Tuning a minibinder against septicolysin

The starting design is a helical minibinder of 86 residues that rests against a mostly helical face of septicolysin. All structures and binding effects described here come from computation, with nothing measured.

Target sequence: MKLAEALRIRKDYLSRLRQLESRINDNCSVQEGDEPAENPNELIEQYMSLSSELSNLICNINLSNTQIKFLFGNHEEPKSMTQALAERDQYIRNIEVIRNTTKKGVIKRDMYSRSEIKFVSTVKVKDYQHLLDKLAQQLRILDTKIQEQNWLSDLITEVT

Starting binder: GLTESEVYDMVSNEEVTEFLDLLNAVAFAHKDGDYDGAKEAVEDVTEEEFDKMVLMYRYFYSDSPILSKQFALLVKYYEKVQEEKQ

Backbone model:
């Protein structure tokens, strides 16, 4: 199966486990004289079986992320999907901090510029706006390559 | 139009993840011939959510032939579901 397909199945397993948990909770106690609509012991067995399958899938996804290599960003050689995902998160963090800095720099200048005590920007807002546009473009290119690679790569399974 | 950084201010990382998950769900259902499953995947998508997906696709993913095919499938099933709700 493709890595993108495995990621979808993992989300499905998590959703089904949440639904089983809710069904178990609804059947753990009943009004005196009634019986539960479903046998909670059977639901628990189903939950544990699916939980084991999810653990195997997570292991295979993590294995695949470390072994799948492709070119992205400014790297001269193929790097792992794990590295690509980490760099995507780095772009997201850097964009957030710079955008927040730009917003606070503009607000402070507008609020205090009318007094005899002047505030000045320690950074040029225009330069940070250009950096934000560049970083956002680089993030989109990287994220697009990650999503494409999820469809191009087969899930690698450990024989256990 | 909008810059990529301006679009990033309009959508969250969670919304991007949900969009990409939905693209995958529709694409797999369609590939497997599960056309009712593909329609079910988009059945609860609101108009507001769909408009954000169009925005994300246009500014982030439209240069990818693979993702363009998947988005065309998503739009096809979304429109089909909306027509059936009338």
């Amino acid at each position: 199966m493709k890595l993108a397909e495995a990621l979808r199945i993992r989300k499905d397993y998590l959703s089904r486990l949440r639904q089983l948990e809710s069904r178990i909770n609804d059947n753990c106690s009943v009004q005196e004289g009634d019986e539960p609509a479903e046998n909670p012991n059977e639901l628990i067995e189903q939950y544990m079986s699916l939980s084991s399958e999810l653990s195997n899938l997570i292991c295979n996804i993590n294995l695949s992320n470390t072994q799948i290599k492709f070119l992205f960003g400014n790297h001269e050689e193929p790097k792992s999907m794990t590295q690509a995902l980490a760099e995507r998160d780095q772009y997201i963090r850097n964009i957030e901090v710079i955008r927040n800095t730009t917003k606070k720099g503009v607000i402070k200048r507008d609020m205090y510029s009318r007094s005899e005590i002047k505030f000045v920007s320690t950074v040029k807002v225009k330069d940070y706006q250009h950096l934000l546009d560049k970083l956002a473009q680089q993030l989109r290119i990287l994220d697009t390559k990650i999503q494409e690679q999820n469809w191009l790569s087969d899930l690698i399974t450990e024989v256990t | 139009g909008l810059t990529e950084s301006e679009v990033y201010d309009m959508v969250s990382n969670e919304e991007v993840t949900e969009f990409l998950d939905l693209l995958n769900a529709v694409a797999f259902a369609h590939k497997d011939g599960d056309y009712d499953g593909a329609k079910e995947a988009v059945e609860d998508v609101t108009e507001e959510e769909f408009d954000k997906m169009v925005l994300m696709y246009r500014y982030f993913y439209s240069d990818s032939p693979i993702l363009s095919k998947q988005f065309a499938l998503l739009v096809k099933y979304y429109e089909k579901v909306q027509e059936e709700k009338q």

The binder's first helix lies along the target's A136 and L139, while its second runs past K11 and R8 to W151. Its fourth and fifth helices cover the target from R140 to L152. Each variant below applies swaps to the best design so far and is judged against it. Swapped residues always belong to the binder, and their partners to the target.

The predicted effect of T3->Y, S5->L and S64->R is weaker binding. In the first helix, S5 hydrogen bonds to Q129 and D133, which leucine's side chain cannot do. In the loops, S64 hydrogen bonds to E148 and T3 grazes D133. The variant has no reliable pose, so the cause is uncertain, and the starting design stays.

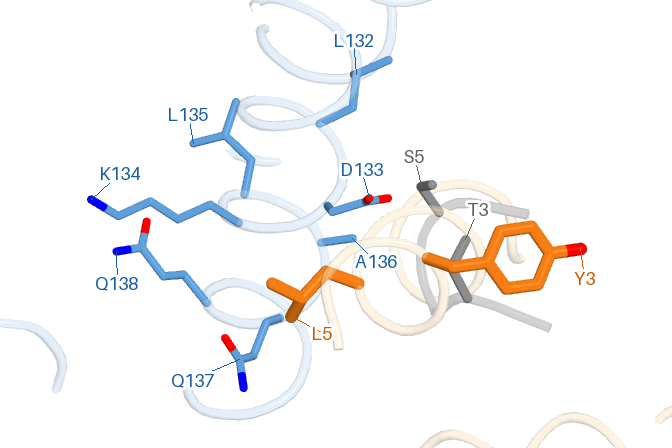
S5->L and T3->Y near the target's L132 to Q138, overlaid on the earlier pose, with old side chains gray, new ones orange and target residues blue. Here and below, any dashes link polar atoms that lie close in one sampled model; the text goes by what most predictions agree on, which may be fewer bonds.

Adding F60->L should make binding much tighter. In the fourth helix, F60 packs on R140 and its backbone hydrogen bonds to T144. Leucine keeps both and adds a backbone hydrogen bond to R140, perhaps because a smaller side chain lets the helix settle closer. Elsewhere, the binder's D9 gains a salt bridge to K103, while S5 leaves L132. This swap is carried forward.

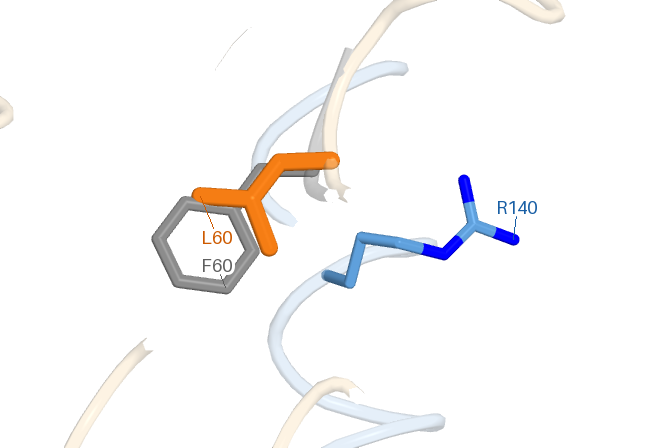
F60->L beside the target's R140.

For S5->A, D9->T and Y61->D, the takeaway is that predicted binding deteriorates sharply. No dependable pose emerges, but the old contacts suggest reasons. S5 touches D133, and D9 pairs with R99 and K103 through a charge that threonine lacks. Y61, in the fourth helix, hydrogen bonds to D143, where aspartate would put acid beside acid. None is kept.

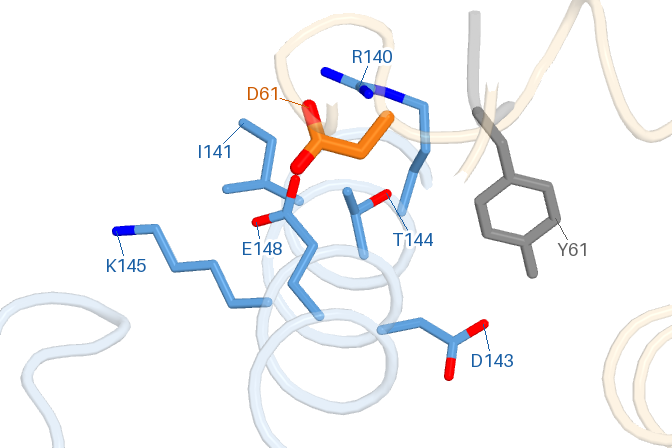
Y61->D near the target's D143 and T144, overlaid on the earlier pose.

E4->K, A25->Q, F28->G and L67->M are predicted to reduce affinity greatly, and are dropped. Lysine would replace E4's salt bridge to R140 with repulsion, and glycine removes the ring that covers K2, A4, E5 and W151. A25 only brushes R8, and L67 rests on Q147. With no trustworthy pose, these effects cannot be separated.

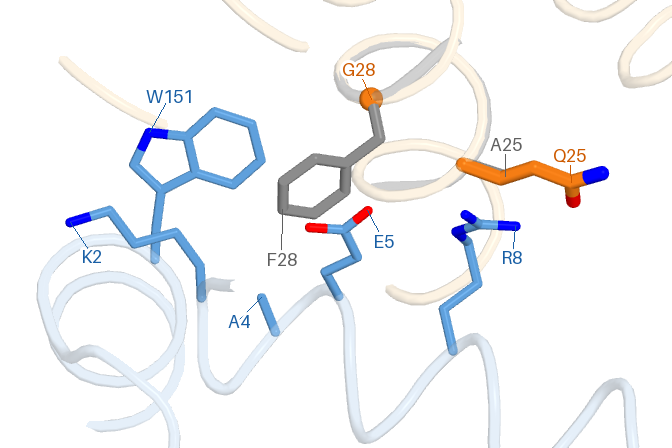
F28->G and A25->Q near the target's E5, R8 and W151, overlaid on the earlier pose.

Carrying E4->I, L20->A and R58->K, the binder improves in predicted binding, and all three stay. Isoleucine gives up the salt bridge to R140 but still packs on A136, Q137 and R140, suggesting that nonpolar contact is enough here. Alanine still reaches Q147, and position 58 has no steady contact either way. The binder's Y8 gains a hydrogen bond to R140's backbone, and Y61 now also touches Q147.

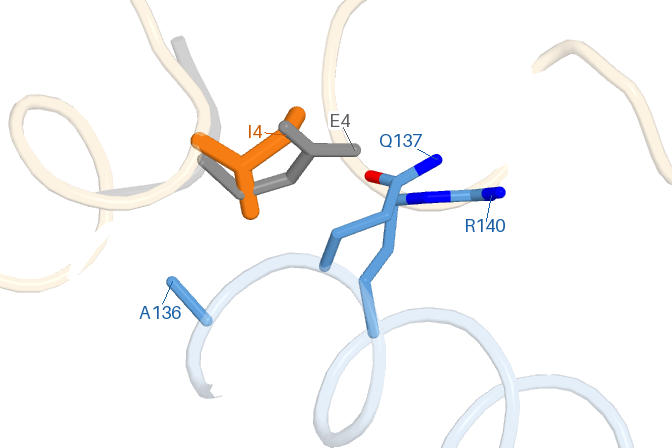
E4->I against the target's A136, Q137 and R140.

The computed effect of Y8->R, N13->D and Y61->K is far weaker binding, with no convincing pose, so the design stands. Y8 lies across A136, L139 and R140, where arginine would bring like charges together. N13 packs on the nonpolar I92, an unpromising neighbor for aspartate. Lysine at 61 could in principle pair with D143, but lacks the ring that rests on T144 and Q147.

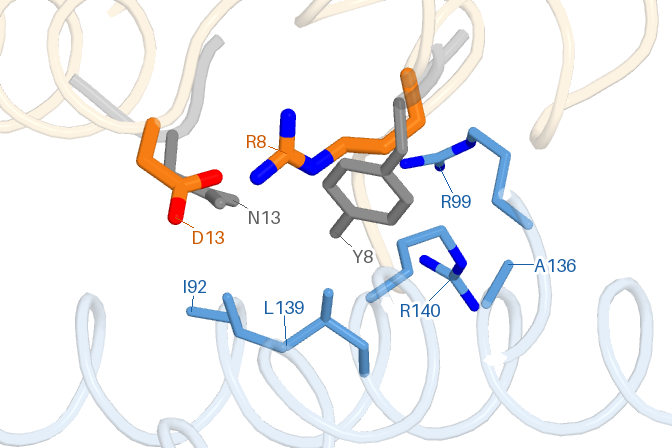
Y8->R and N13->D near the target's I92, L139 and R140, overlaid on the earlier pose.

Adding T17->Q, E18->D, F28->M and D32->K, all in the second helix, should tighten binding. Glutamine reaches Q147 with a hydrogen bond that threonine did not make, and D18 turns a glancing contact with K11 into a salt bridge. Methionine keeps the packing on K2, E5 and W151, though not A4. K32 replaces repulsion from E5 with a salt bridge. Better charge matching plausibly helps, although no swap is isolated, and all four are carried forward.

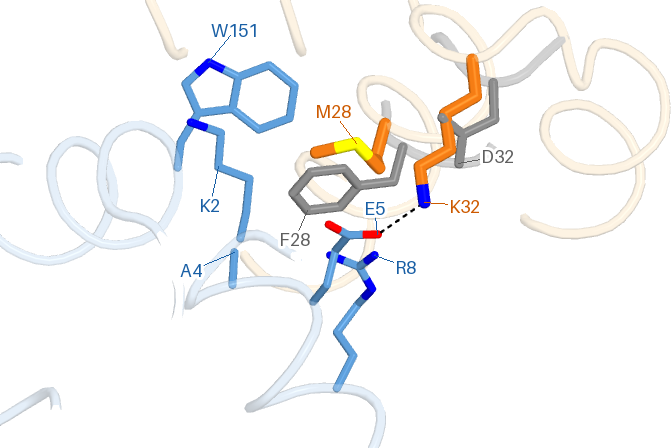
F28->M and D32->K near the target's K2, E5 and W151.

With D9->W, A25->D and L67->H, predicted binding falls steeply and the pose becomes uncertain. Tryptophan cannot replace D9's salt bridges to R99 and K103, and histidine puts a polar ring where leucine packs on Q147. Aspartate at 25 might suit the nearby R8, but the set as a whole is discarded.

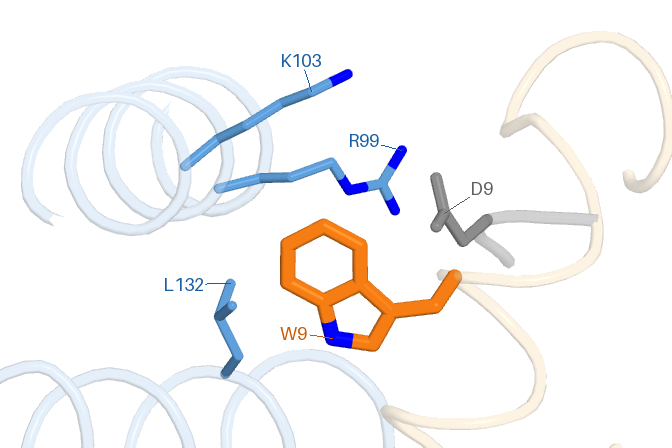
D9->W near the target's R99, K103 and L132.

N13->T, D21->V and A25->L are predicted to reduce affinity, and are not kept. Threonine barely reaches I92, where asparagine packed. Valine still touches R8 but loses D21's salt bridge to K11. Leucine rests on R8, as alanine did.

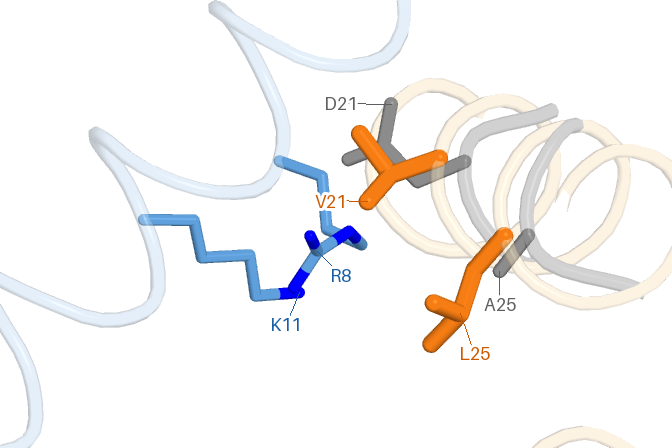
D21->V and A25->L beside the target's R8 and K11.

Carrying A25->L alone, the binder is about unchanged in predicted binding, so alanine stays. Both side chains pack on R8, and the extra bulk finds no new partner. This suggests that the previous variant's loss comes from position 13, position 21 or both.

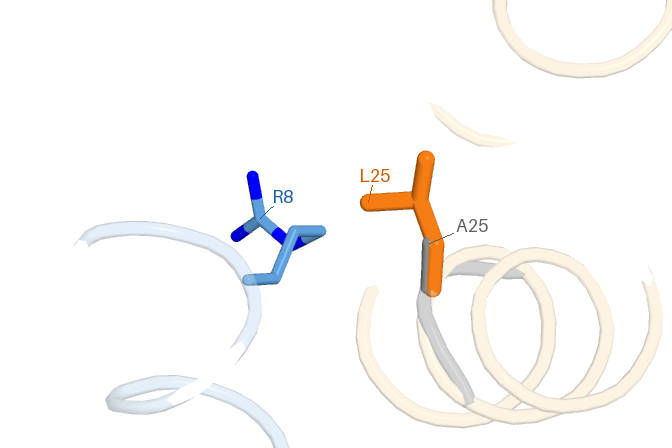
A25->L beside the target's R8.

The modelled effect of D21->E, M28->P, L67->V and Q70->M is much weaker binding, and the set is dropped. Glutamate keeps the salt bridge to K11, and methionine at 70 packs more fully on W151. However, proline loses K2 and may distort the second helix, while the shorter valine no longer reaches Q147. The binder's Q17 and Y61 also lose their hold on Q147.

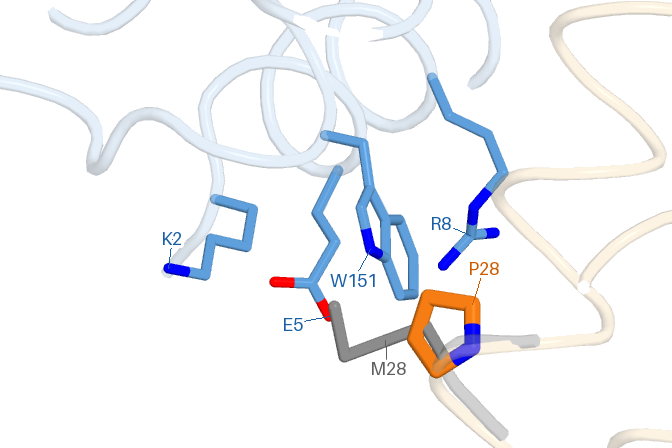
M28->P near the target's K2, E5 and W151.

Adding V16->G, K31->H, L60->F and Y61->D should weaken binding greatly, so the best design so far stands. V16 only skims D143, and K31 skims K2 and W151, though glycine could loosen their helix. Phenylalanine undoes the earlier favorable swap beside R140, and aspartate again faces D143. No credible pose is available to test these explanations.

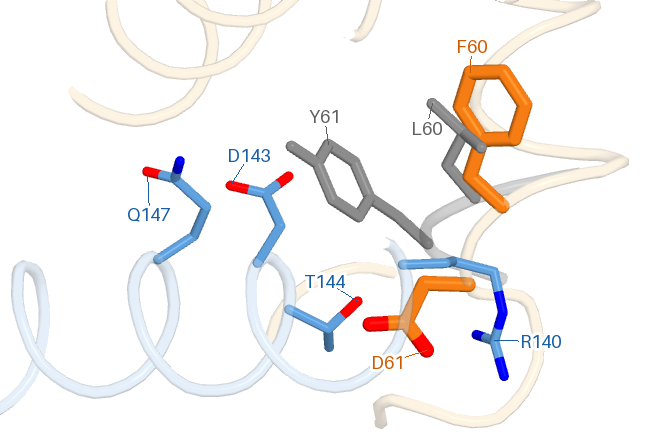
Y61->D and L60->F near the target's R140, D143 and T144, overlaid on the earlier pose.

The takeaway for V16->P, Y61->K and I66->T is a large predicted loss, without a settled pose, and none is retained. Proline risks kinking the second helix, and lysine again removes the ring from T144 and Q147. In the fifth helix, I66 packs against E148, W151 and L152, a surface that the smaller, polar threonine would probably cover less well.

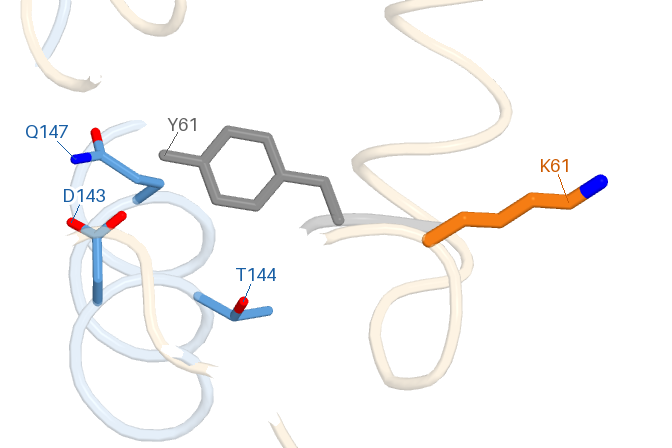
Y61->K near the target's D143, T144 and Q147, overlaid on the earlier pose.

N13->L, Q17->R, N24->S and Y59->L are predicted to lower affinity considerably, and are set aside. Leucine at 13 still packs on I92, and position 59 only grazes R140 either way. Arginine trades the Q147 hydrogen bond for a salt bridge to D143, but sits close to the positive R88. Serine keeps W151 and loses A4. Elsewhere, the binder's Y8 loses its hydrogen bond to R140, D9 loses K103 and Y61 loses Q147, hinting at a shift across the interface.

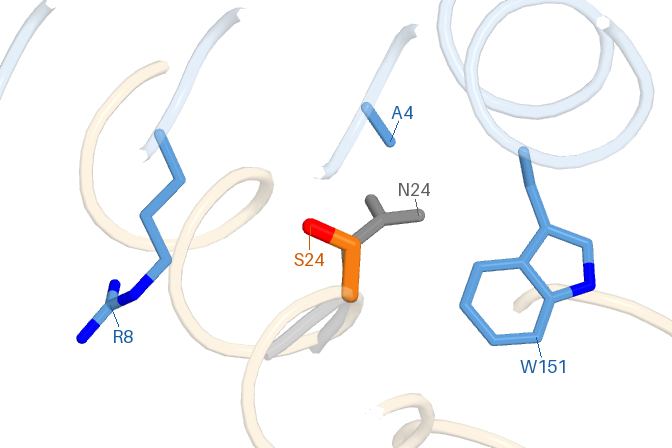
N24->S near the target's A4, R8 and W151.

Carrying N13->W, A27->Y, Y61->N and Q70->M, the binder is badly impaired in predicted binding, and the swaps are discarded. Large rings may crowd the places where N13 meets I92 and A27 meets W151. Asparagine may be too short to reproduce Y61's bond to D143, while Q70 has little contact with W151 to lose. Without a reliable pose, these remain guesses.

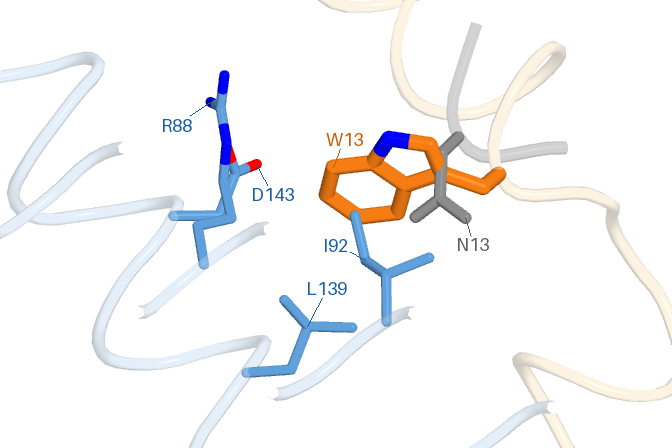
N13->W near the target's R88, I92, L139 and D143.

The predicted effect of N13->E, D18->L, A25->P and K32->Q is far weaker binding, and none is adopted. Glutamate still touches I92 but approaches the negative D89. L18 and Q32 forfeit the salt bridges to K11 and E5, and proline, though still on R8, may strain the helix. The binder's S64 gains packing on E148, but Y8 and Q17 lose their hydrogen bonds and M28 leaves K2.

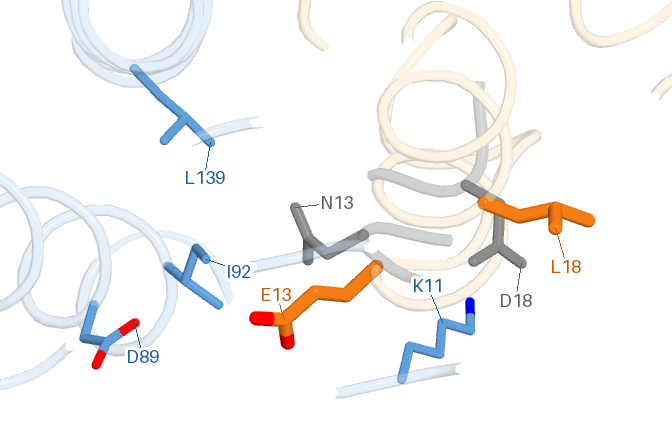
N13->E and D18->L near the target's K11, D89 and I92.

The best design overall carries E4->I, T17->Q, E18->D, L20->A, F28->M, D32->K, R58->K and F60->L. It is predicted to bind far better than the start, with a confidently modelled interface.

Final binder: GLTISEVYDMVSNEEVQDFADLLNAVAMAHKKGDYDGAKEAVEDVTEEEFDKMVLMYKYLYSDSPILSKQFALLVKYYEKVQEEKQ

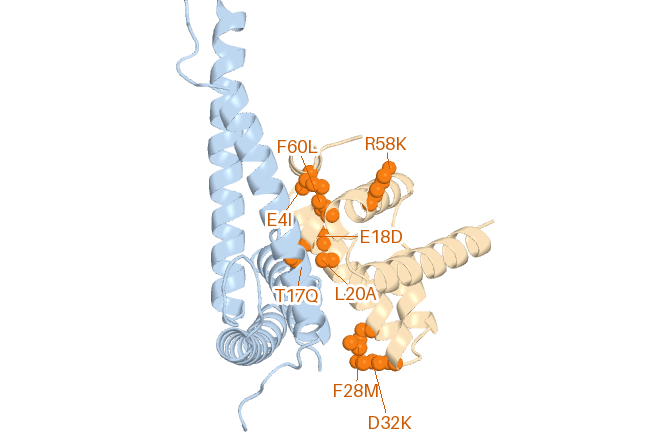
The final complex, with the target pale blue, the binder pale orange and side chains that differ from the start as orange spheres.

The predictions favor a binder that packs closely along the target's A136 to L152. The clearest preference is leucine over phenylalanine at binder position 60, beside R140. The binder's I4 and Y8 cover the A136 region, while N24, A27, M28 and I66 surround W151. Q17 and L67 meet Q147, and Y61 offers both a ring for packing and a hydroxyl for D143. Every variant that replaces Y61 fares far worse, though always alongside other swaps.

Around that core, the predictions favor matched charges: an acid at binder position 9 for R99 and K103, acids at 18 and 21 for K11, and lysine at 32 for E5. Position 25 accepts alanine or leucine, while no variant that replaces N13 improves. They argue against like charges facing each other, proline or glycine in the second helix, and shorter side chains at 66 and 67, though these cautions all rest on combined swaps.